# Shaping a minibinder against an alphaproteobacterial glycosyltransferase

The target is a glycosyltransferase from Alphaproteobacteria.

Target sequence: MNRRPEGFEKPRIVPPAKQVPDLSFVIPAFNEAGNIARTVAQVEAHARRLVPSFEIIIVDDGSLDGTFEESRELCARYPLRVLRLSRNFGKEHAIMAGLERTVGSAVVILDADLQEPLFHLET

Starting minibinder: GKPRVIVEEWFYDGNLYLKVTIESPDGKILPFYFKGGDFTYEEAVEKIKKELEKNGIELDDDLEKKLFKDIKSFIEFAKKLQ

Backbone model:
């Protein structure tokens, strides 16, 4: 059977073709260790009530704490991708990097600490 | 300006993946894709350095060290999940 070439093939980054998500959530994060897992769980629970499919994109804006590590641990449990920027570029840049990766029909931008209530998404 | 490096990790179909994107100040974009378990640290370093040289892109020492540290961290994490 076929042997895959080592390290040179472009794997598919996006979900299978039939999984074009209805919503893409972009969550910029800088030094938010301790908040990421809770935020992702809340977003997942809320999004499931609103749409049949979604994706979550965490953008680690060069955090100095365990933000990236906490985010990567969630990748196997949620429809989640995590980006790590090479340094802190600022929230607007982190949001733009995340937007460049979204594939959903609509995009929602949320803070990693969920200061804004999620119930606004339903309208 | 200086090159920008973006590291992206995700799970797909039971596998952990890494994408490294190097963006040069003059607008060149070099994507590198790696699958957890399918490559060694040396293979990744060699591939990236070869492409950087071919395209005339130079990373400063701090950025290069950080990038290769992130790749090593990815490999360790991928082993942990296997």
């Amino acid at each position: 059977m076929n042997r895959r070439p080592e390290g040179f093939e472009k794997p598919r980054i996006v979900p299978p073709a039939k999984q074009v998500p209805d919503l893409s959530f972009v969550i910029p994060a800088f030094n938010e260790a301790g908040n990421i897992a809770r935020t992702v769980a809340q977003v997942e629970a809320h999004a499931r009530r609103l749409v049949p499919s979604f994706e979550i994109i965490i953008v680690d804006d060069g955090s100095l704490d365990g933000t990236f590590e906490e985010s990567r641990e969630l990748c196997a449990r949620y429809p989640l991708r995590v980006l790590r920027l090479s340094r802190n570029f600022g929230k607007e840049h982190a949001i733009m990097a995340g937007l460049e990766r979204t594939v959903g029909s609509a995009v929602v931008i949320l803070d990693a600490d969920l200061q804004e209530p999620l119930f606004h998404l339903e309208t | 300006g200086k090159p920008r490096v973006i590291v992206e990790e995700w799970f797909y179909d039971g596998n952990l993946y890494l994408k490294v994107t190097i963006e040069s100040p003059d607008g060149k974009i070099l994507p590198f894709y790696f699958k957890g378990g399918d490559f060694t640290y040396e293979e990744a370093v060699e591939k990236i350095k070869k492409e950087l040289e071919k395209n005339g892109i130079e990373l400063d020492d701090d950025l290069e060290k950080k990038l290769f540290k992130d790749i090593k961290s990815f490999i360790e994490f991928a082993k942990k999940l296997q």

Nothing here is measured in the laboratory: all structures and binding effects are computational predictions.

## The binder's first strand

Q: What comes of p.Val5Ile, in the binder's first strand, together with p.Ser73Gly, in its second helix?

A: The pair is predicted to stabilize the complex, and this variant becomes the working design. Like valine, Ile5 makes backbone hydrogen bonds to target Ser86, and it also packs against that residue. Gly73 gives up serine's hydrogen bond to target Arg72, but as the binder shifts, its Glu9 packs against that arginine and its Asp70 backbone bonds to it. Binder Arg4 also gains a hydrogen bond to target His93. Neither mutation can be credited alone.

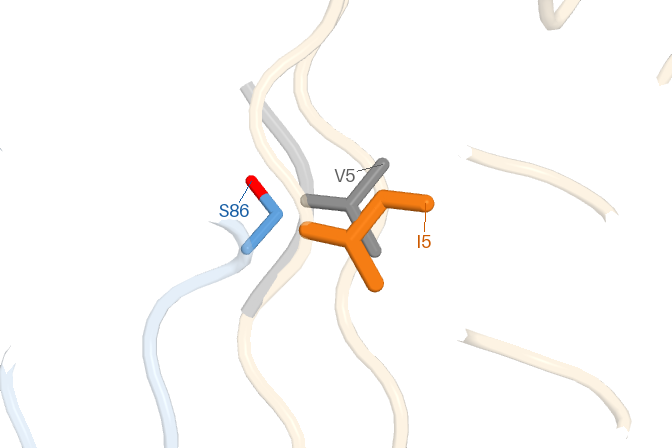
The p.Val5Ile site beside target Ser86, with the old side chain in gray, the new one in orange and the target in blue. Throughout, dashed lines are the polar contacts of just the one model drawn; the text counts only contacts that most of the models share.

Q: How does p.Glu9Tyr, farther along the first strand, affect the design?

A: Computed binding goes down, so Glu9 stays. Tyrosine preserves the packing against target Phe68 and Arg72 and the backbone pairing with target Val82. Being neutral, it cannot keep the salt bridge to Arg72, and the bond from binder Asp70 to that arginine disappears too. Packing alone apparently cannot replace the charge.

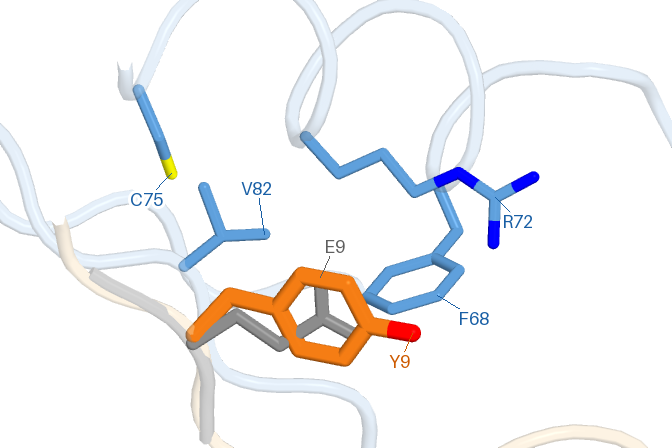
The p.Glu9Tyr site with target Phe68, Arg72, Cys75 and Val82.

Q: What happens when p.Ile5Leu swaps one isomer for another in this strand?

A: The swap is expected to reduce affinity, and Ile5 is retained. Leucine still lies against target Ser86 and pairs with its backbone, but the additional hydrogen bond from the binder's backbone to that serine is lost. Valine and isoleucine both branch at the beta carbon, which favors an extended strand and may hold the backbone in position for that bond.

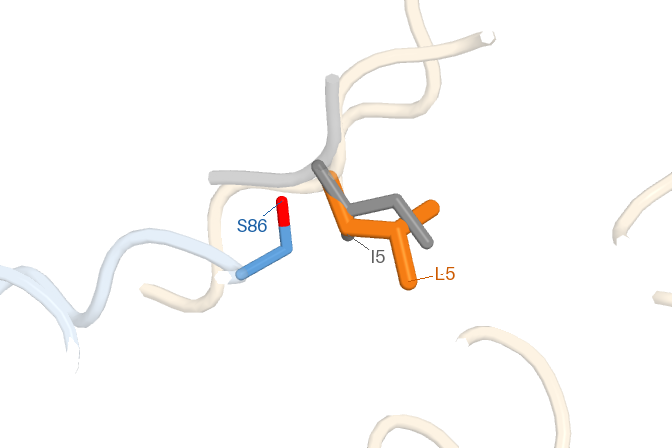
The p.Ile5Leu site next to target Ser86.

Q: What follows from p.Glu8Tyr in the first strand and p.Phe34Ile in the third?

A: They are predicted to destabilize the complex severely, and neither is kept. Binder Glu8 forms salt bridges with target Arg81 and Arg101, whereas Tyr8 loses both and pairs with the backbone of target Arg84. Binder Ile6 replaces Ile5 opposite target Ser86, suggesting that the strand slips by a residue. Ile34 loses only a faint contact with target Ile13, so position 8 is the likelier cause, though it is not tested separately.

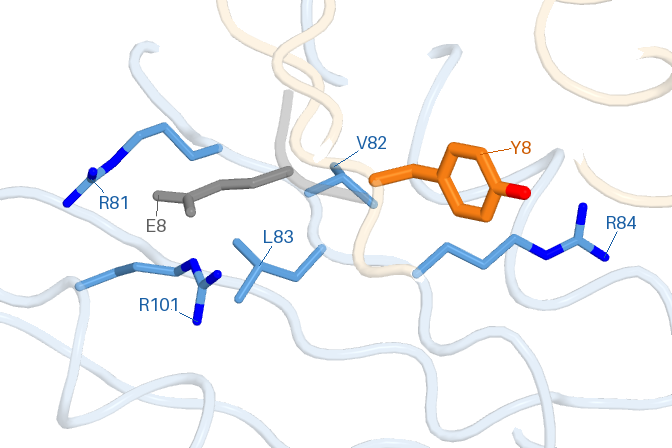
The p.Glu8Tyr site with target Arg81, Leu83, Arg84 and Arg101.

## Along the target helix from Phe68 to Ala76

Q: What does adding a hydroxyl through p.Phe77Tyr do in the binder's second helix?

A: Computed binding is essentially unchanged, and the working design keeps Phe77. Either ring rests against target Arg72 and Glu73. Tyrosine adds a hydrogen bond to the backbone of Glu73, but such a bond may only repay the cost of taking the hydroxyl away from water.

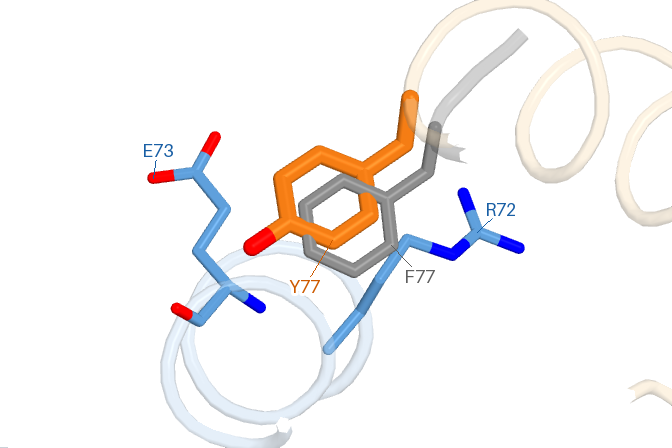
The p.Phe77Tyr site with target Arg72 and Glu73.

Q: How does the design respond to p.Phe11Met in the first strand?

A: This mutation is expected to enhance affinity, and Met11 joins the working design. Phenylalanine contacts target Cys75 and Ala76, while methionine here contacts only Cys75. No added contact explains the gain, although a flexible chain may fit against these small residues more comfortably than a rigid ring.

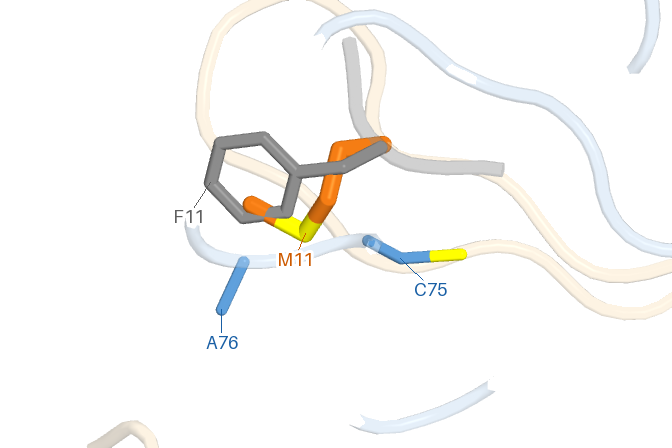
The p.Phe11Met site with target Cys75 and Ala76.

Q: With Met11 now nearby in the same strand, what does p.Glu9Tyr do?

A: It is again predicted to destabilize the complex and is dropped. Tyr9 maintains its contacts with target Phe68, Arg72 and Val82, except for the salt bridge to Arg72. Binder Asp70 again loses its bond to that arginine, and binder Leu81 comes away from target Ala76. The repetition strengthens the case for an acid at position 9.

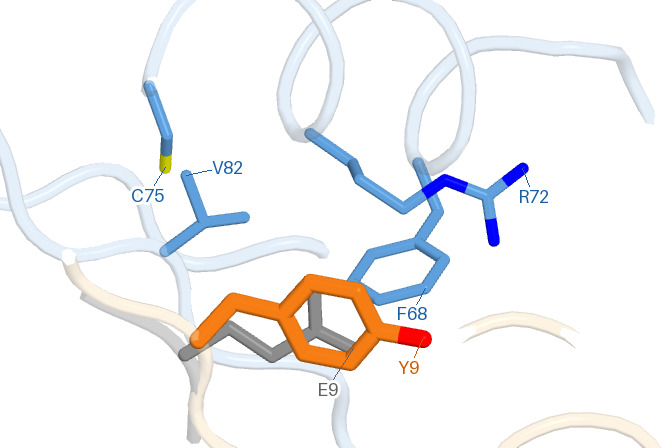
The p.Glu9Tyr site among target Phe68, Arg72, Cys75 and Val82.

Q: What is the effect of p.Met11Tyr in the first strand combined with p.Tyr33Leu in the third?

A: Computed binding goes down, leaving the working design as it is. Tyr11 touches target Cys75 and Ala76, as phenylalanine does. Leu33 gives up tyrosine's packing against target Ile13 and merely grazes target Pro5, while binder Tyr17 also loses Ile13. The result fits a preference against rings at position 11, but the lost packing could equally account for it.

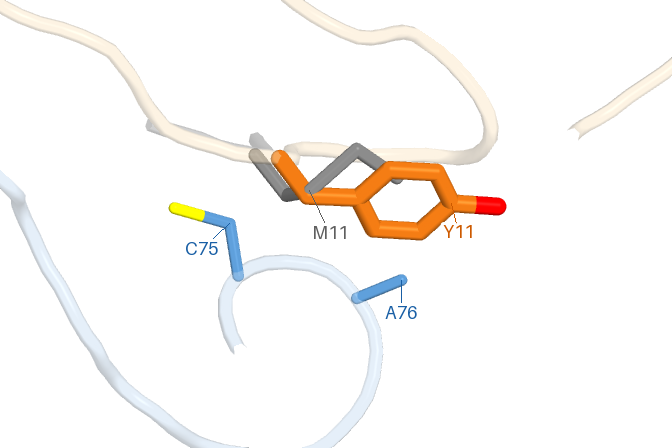
The p.Met11Tyr site with target Cys75 and Ala76.

Q: What happens when the second helix takes both p.Asp70Phe and p.Phe74Gln?

A: The pair is expected to reduce affinity greatly and is discarded. Binder Asp70 packs against target Phe68 and Arg84, forms a salt bridge with Arg84 and bonds through its backbone to target Arg72. Phe70 retains only the Phe68 contact. Position 74 hardly reaches Arg72 with either side chain. The lost polar contacts are a plausible cause, though replacing Phe74 might also loosen the binder's own core.

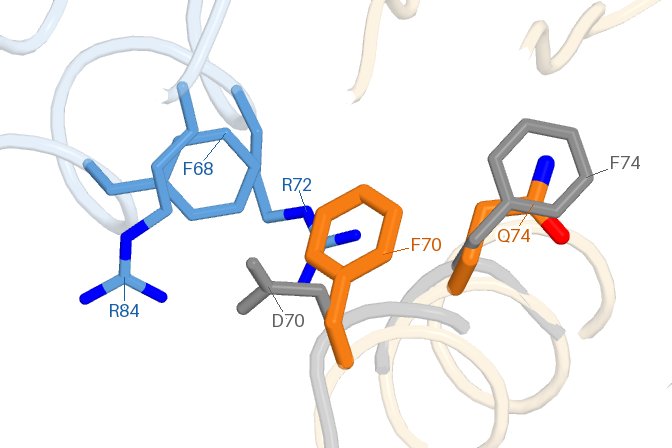
The p.Asp70Phe and p.Phe74Gln sites with target Phe68, Arg72 and Arg84.

## The paired strands and their neighboring loops

Q: How do p.Val7Gln in the first strand and p.Asp38Glu in a binder loop fare together?

A: Computed binding goes down sharply, and neither is carried forward. In the working design, Val7 pairs with the backbone of target Arg84, and Asp38 has no consistent target partner. The variant cannot be placed reliably on the target, so there are no new contacts from which to explain the drop.

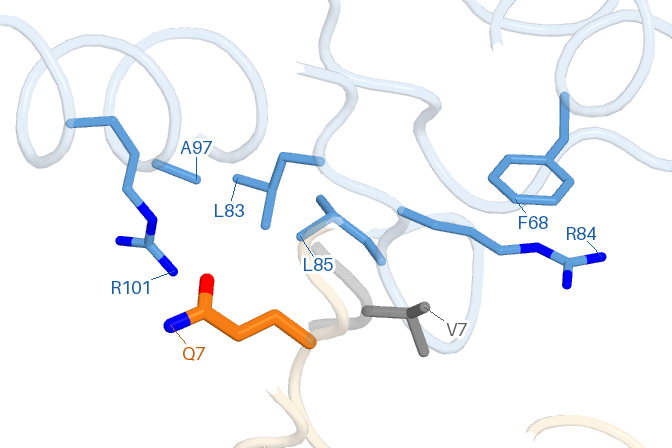
The p.Val7Gln site with target Phe68, Leu83, Arg84 and Leu85.

Q: What results from p.Arg4Asp in the first strand and p.Lys66Gln in the second helix?

A: They are predicted to stabilize the complex, and both enter the working design. Asp4 keeps arginine's packing against target Phe89 and trades a hydrogen bond to target His93 for a salt bridge with target Arg87. Position 66 stays peripheral, with lysine brushing target Ser86 and glutamine brushing both Ser86 and Arg84. Each mutation removes positive charge near an arginine-rich surface, so both may contribute.

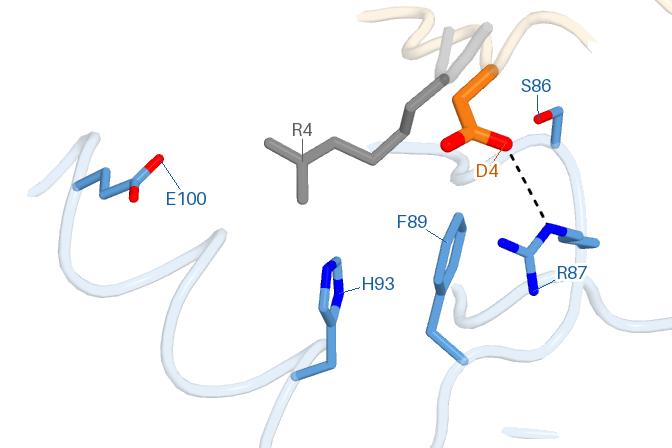
The p.Arg4Asp site with target Ser86, Arg87, Phe89 and His93.

Q: What if p.Glu8Gly and p.Trp10Glu move a negative charge along the first strand?

A: The move is expected to reduce affinity markedly and is not adopted. Glu10 keeps tryptophan's contact with target Arg81 and adds a salt bridge to it. Gly8, however, loses the bridges to target Arg81 and Arg101 and only skims target Val82 and Leu83, and the binder shifts. The relocated acid seems unable to compensate, and glycine's flexibility may also weaken the strand.

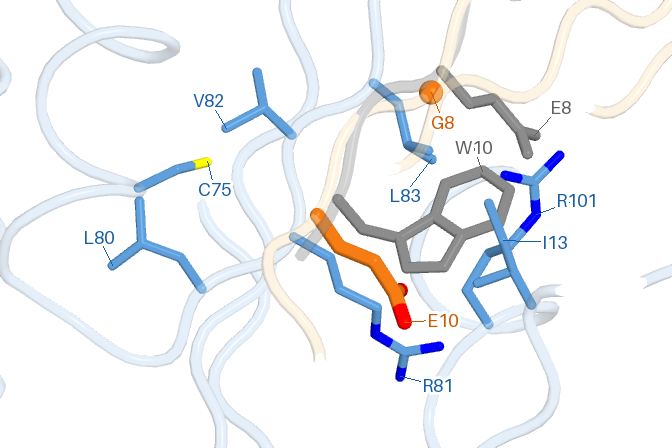
The p.Trp10Glu and p.Glu8Gly sites with target Arg81, Val82, Leu83 and Arg101.

Q: What does p.Val7Gln do to the first strand on its own?

A: It is predicted to destabilize the complex, so Val7 remains. The backbone pairing with target Arg84 survives, but packing is lost along the strand: binder Ile5 from target Ser86, binder Glu9 from target Phe68, and binder Tyr12 from target Pro15. A compact, beta-branched residue here probably helps the whole strand sit properly.

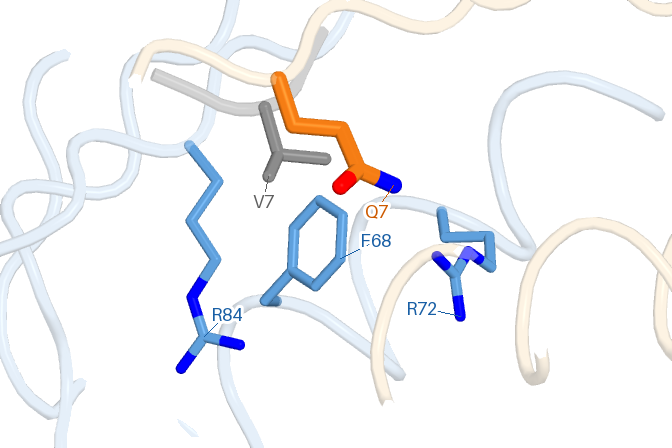
The p.Val7Gln site with target Phe68, Arg72 and Arg84.

## Near the target's amino terminus

Q: What comes of p.Pro3Asn, in the loop before the binder's first strand, and p.Tyr12Lys, at that strand's far end?

A: Computed binding goes up, and the working design takes both. Position 3 makes only glancing contact with target Ser86 either way. Lys12 abandons tyrosine's packing against target Pro15 and Pro16 and just reaches target Gly7. In the shifted arrangement, binder Trp10 meets target Phe8 and binder Tyr17 meets target Gly7, while binder Ile5 stops packing against Ser86. The benefit may come from this rearrangement more than from either new side chain's own contacts.

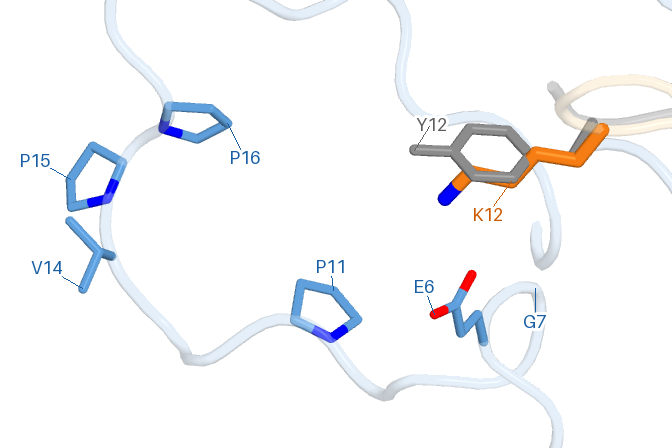
The p.Tyr12Lys site with target Gly7, Pro15 and Pro16.

Q: How does p.Glu43Leu in the binder's first helix play out?

A: Predicted affinity holds about steady, and Glu43 stays. Neither side chain has a lasting contact with the target. Binder Trp10 and Tyr17 lose their packing in the target's Gly7 and Phe8 patch at no evident cost, which cautions against crediting the previous round to those contacts alone.

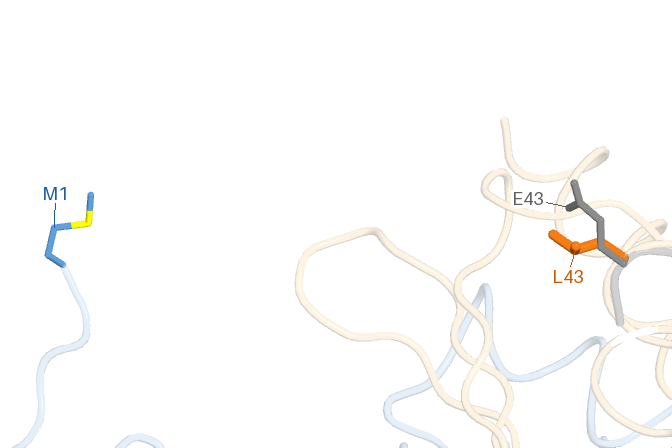
The p.Glu43Leu site with target Met1.

## Around target Arg72 and Arg84

Q: What happens with p.Glu8Ile in the first strand and p.Phe77Ser in the second helix?

A: The pair is predicted to destabilize the complex strongly and is set aside. Ile8 loses the salt bridges to target Arg81 and Arg101 and, like Tyr8, pairs with the backbone of target Arg84. Ser77 loses the ring's packing against target Arg72 and Glu73, and the binder sits differently. Either loss could matter, but the recurring backbone switch suggests that Glu8 helps set the strand's register.

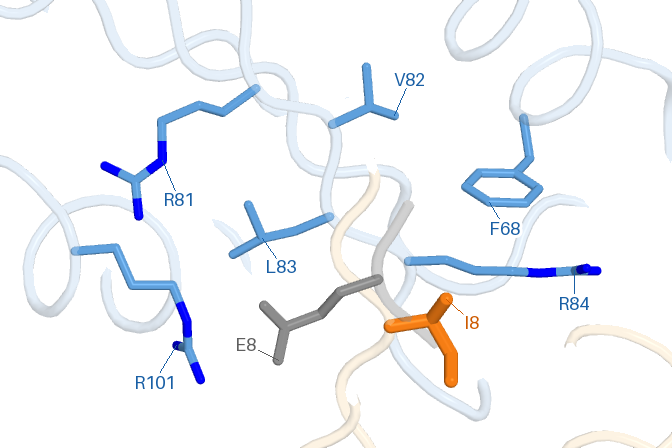
The p.Glu8Ile site with target Arg81, Leu83, Arg84 and Arg101.

Q: How does first-strand p.Glu9Tyr behave alongside second-helix p.Gln66Phe?

A: The combination is expected to reduce affinity, and neither mutation is retained. Phe66 lies against target Arg84 and Ser86, where glutamine scarcely reaches Arg84. Tyr9 once more forfeits the salt bridge to target Arg72, and packing against target Gly7 and Phe8 is lost as well. Whatever the ring at position 66 offers, it appears too little to offset the missing acid.

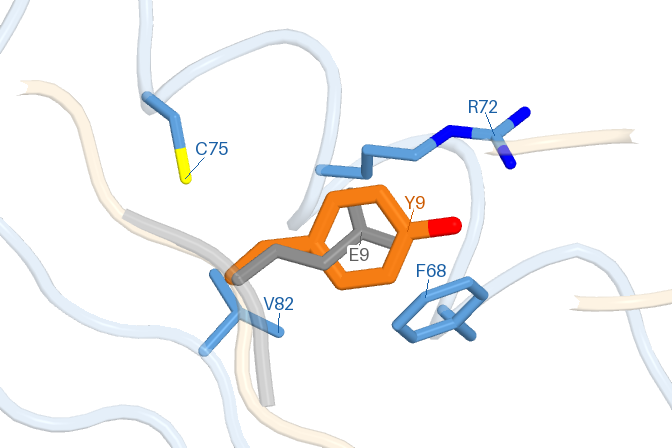
The p.Glu9Tyr site beside target Phe68, Arg72, Cys75 and Val82.

Q: What do p.Ile5Gln in the first strand and p.Leu63Phe in the second helix bring?

A: Computed binding goes down steeply, and the working design stands. Gln5 packs against target Ser86 and pairs with its backbone but, like Leu5, lacks the additional hydrogen bond, again consistent with a role for beta branching. Position 63 exchanges a marginal contact with target Ser86 for one with target Arg87. These modest changes do not fully explain so large a drop.

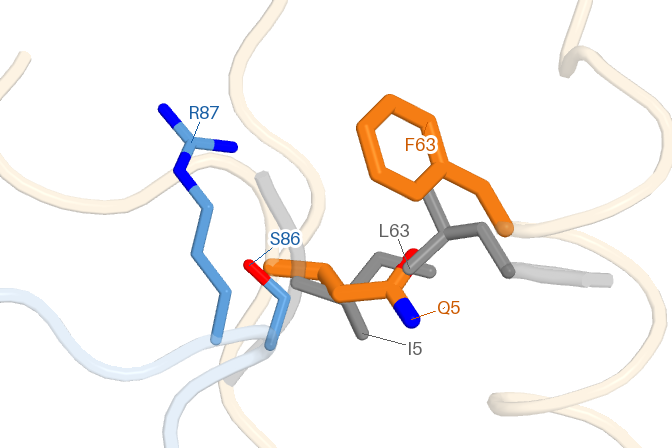
The p.Ile5Gln and p.Leu63Phe sites with target Ser86 and Arg87.

Q: What is the effect of p.Leu18Tyr in the second strand with p.Phe74Arg in the second helix?

A: They are expected to reduce affinity drastically, and both are left out. Binder Leu18 and Phe74 only graze target Phe8 and Arg72, respectively, and the variant has no dependable placement from which to read contacts. An arginine at position 74 might repel target Arg72, or either mutation might disturb the binder's fold, but both ideas are conjecture.

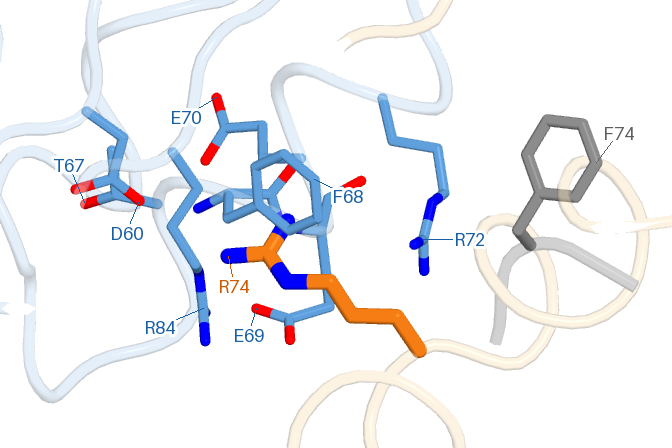
The p.Phe74Arg site, with the variant overlaid on the working design's pose, near target Phe68, Glu69, Arg72 and Arg84.

## The interface as a whole

The best design overall carries p.Pro3Asn, p.Arg4Asp, p.Val5Ile, p.Phe11Met, p.Tyr12Lys, p.Lys66Gln and p.Ser73Gly. Its computed binding is far better than that of the starting design, and its interface is predicted with confidence.

Final minibinder: GKNDIIVEEWMKDGNLYLKVTIESPDGKILPFYFKGGDFTYEEAVEKIKKELEKNGIELDDDLEKQLFKDIKGFIEFAKKLQ

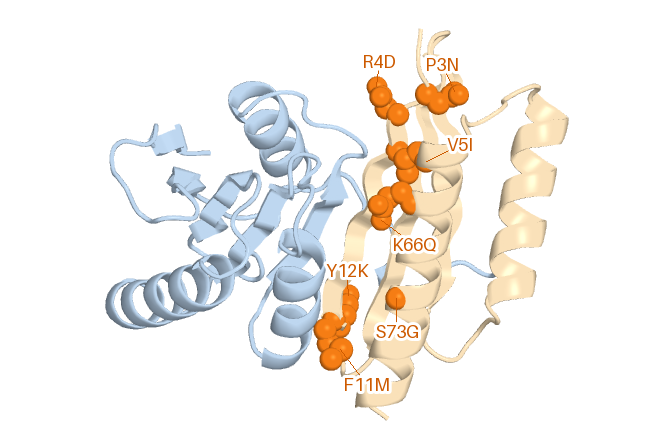
The whole final complex, with the target in pale blue, the binder in pale orange and the side chains that differ from the start as orange spheres.

The predictions favor a binder strand whose positions 5, 7 and 9 pair with the backbone of target Ser86, Arg84 and Val82. Beta-branched side chains suit positions 5 and 7, and binder Ile6, never varied here, supplies hydrophobic contact with target Leu83 and Leu85.

They also favor acids facing the target's arginines: binder Glu8 for Arg81 and Arg101, Glu9 for Arg72, Asp70 for Arg84 and Asp4 for Arg87. The evidence is cleanest for Glu9, since the others change only alongside a second mutation. Against the target helix, methionine is preferred to phenylalanine at binder position 11, which rests on target Ala76 in the final model, and either phenylalanine or tyrosine serves at position 77.

The predictions argue against trading those acids for neutral residues, putting leucine at position 5 or glutamine at 5 or 7, and, less certainly, making binder Phe74 or Phe77 polar through glutamine, arginine or serine. An extra contact does not by itself raise computed binding, and the favored designs all keep the strand in register with its acids paired.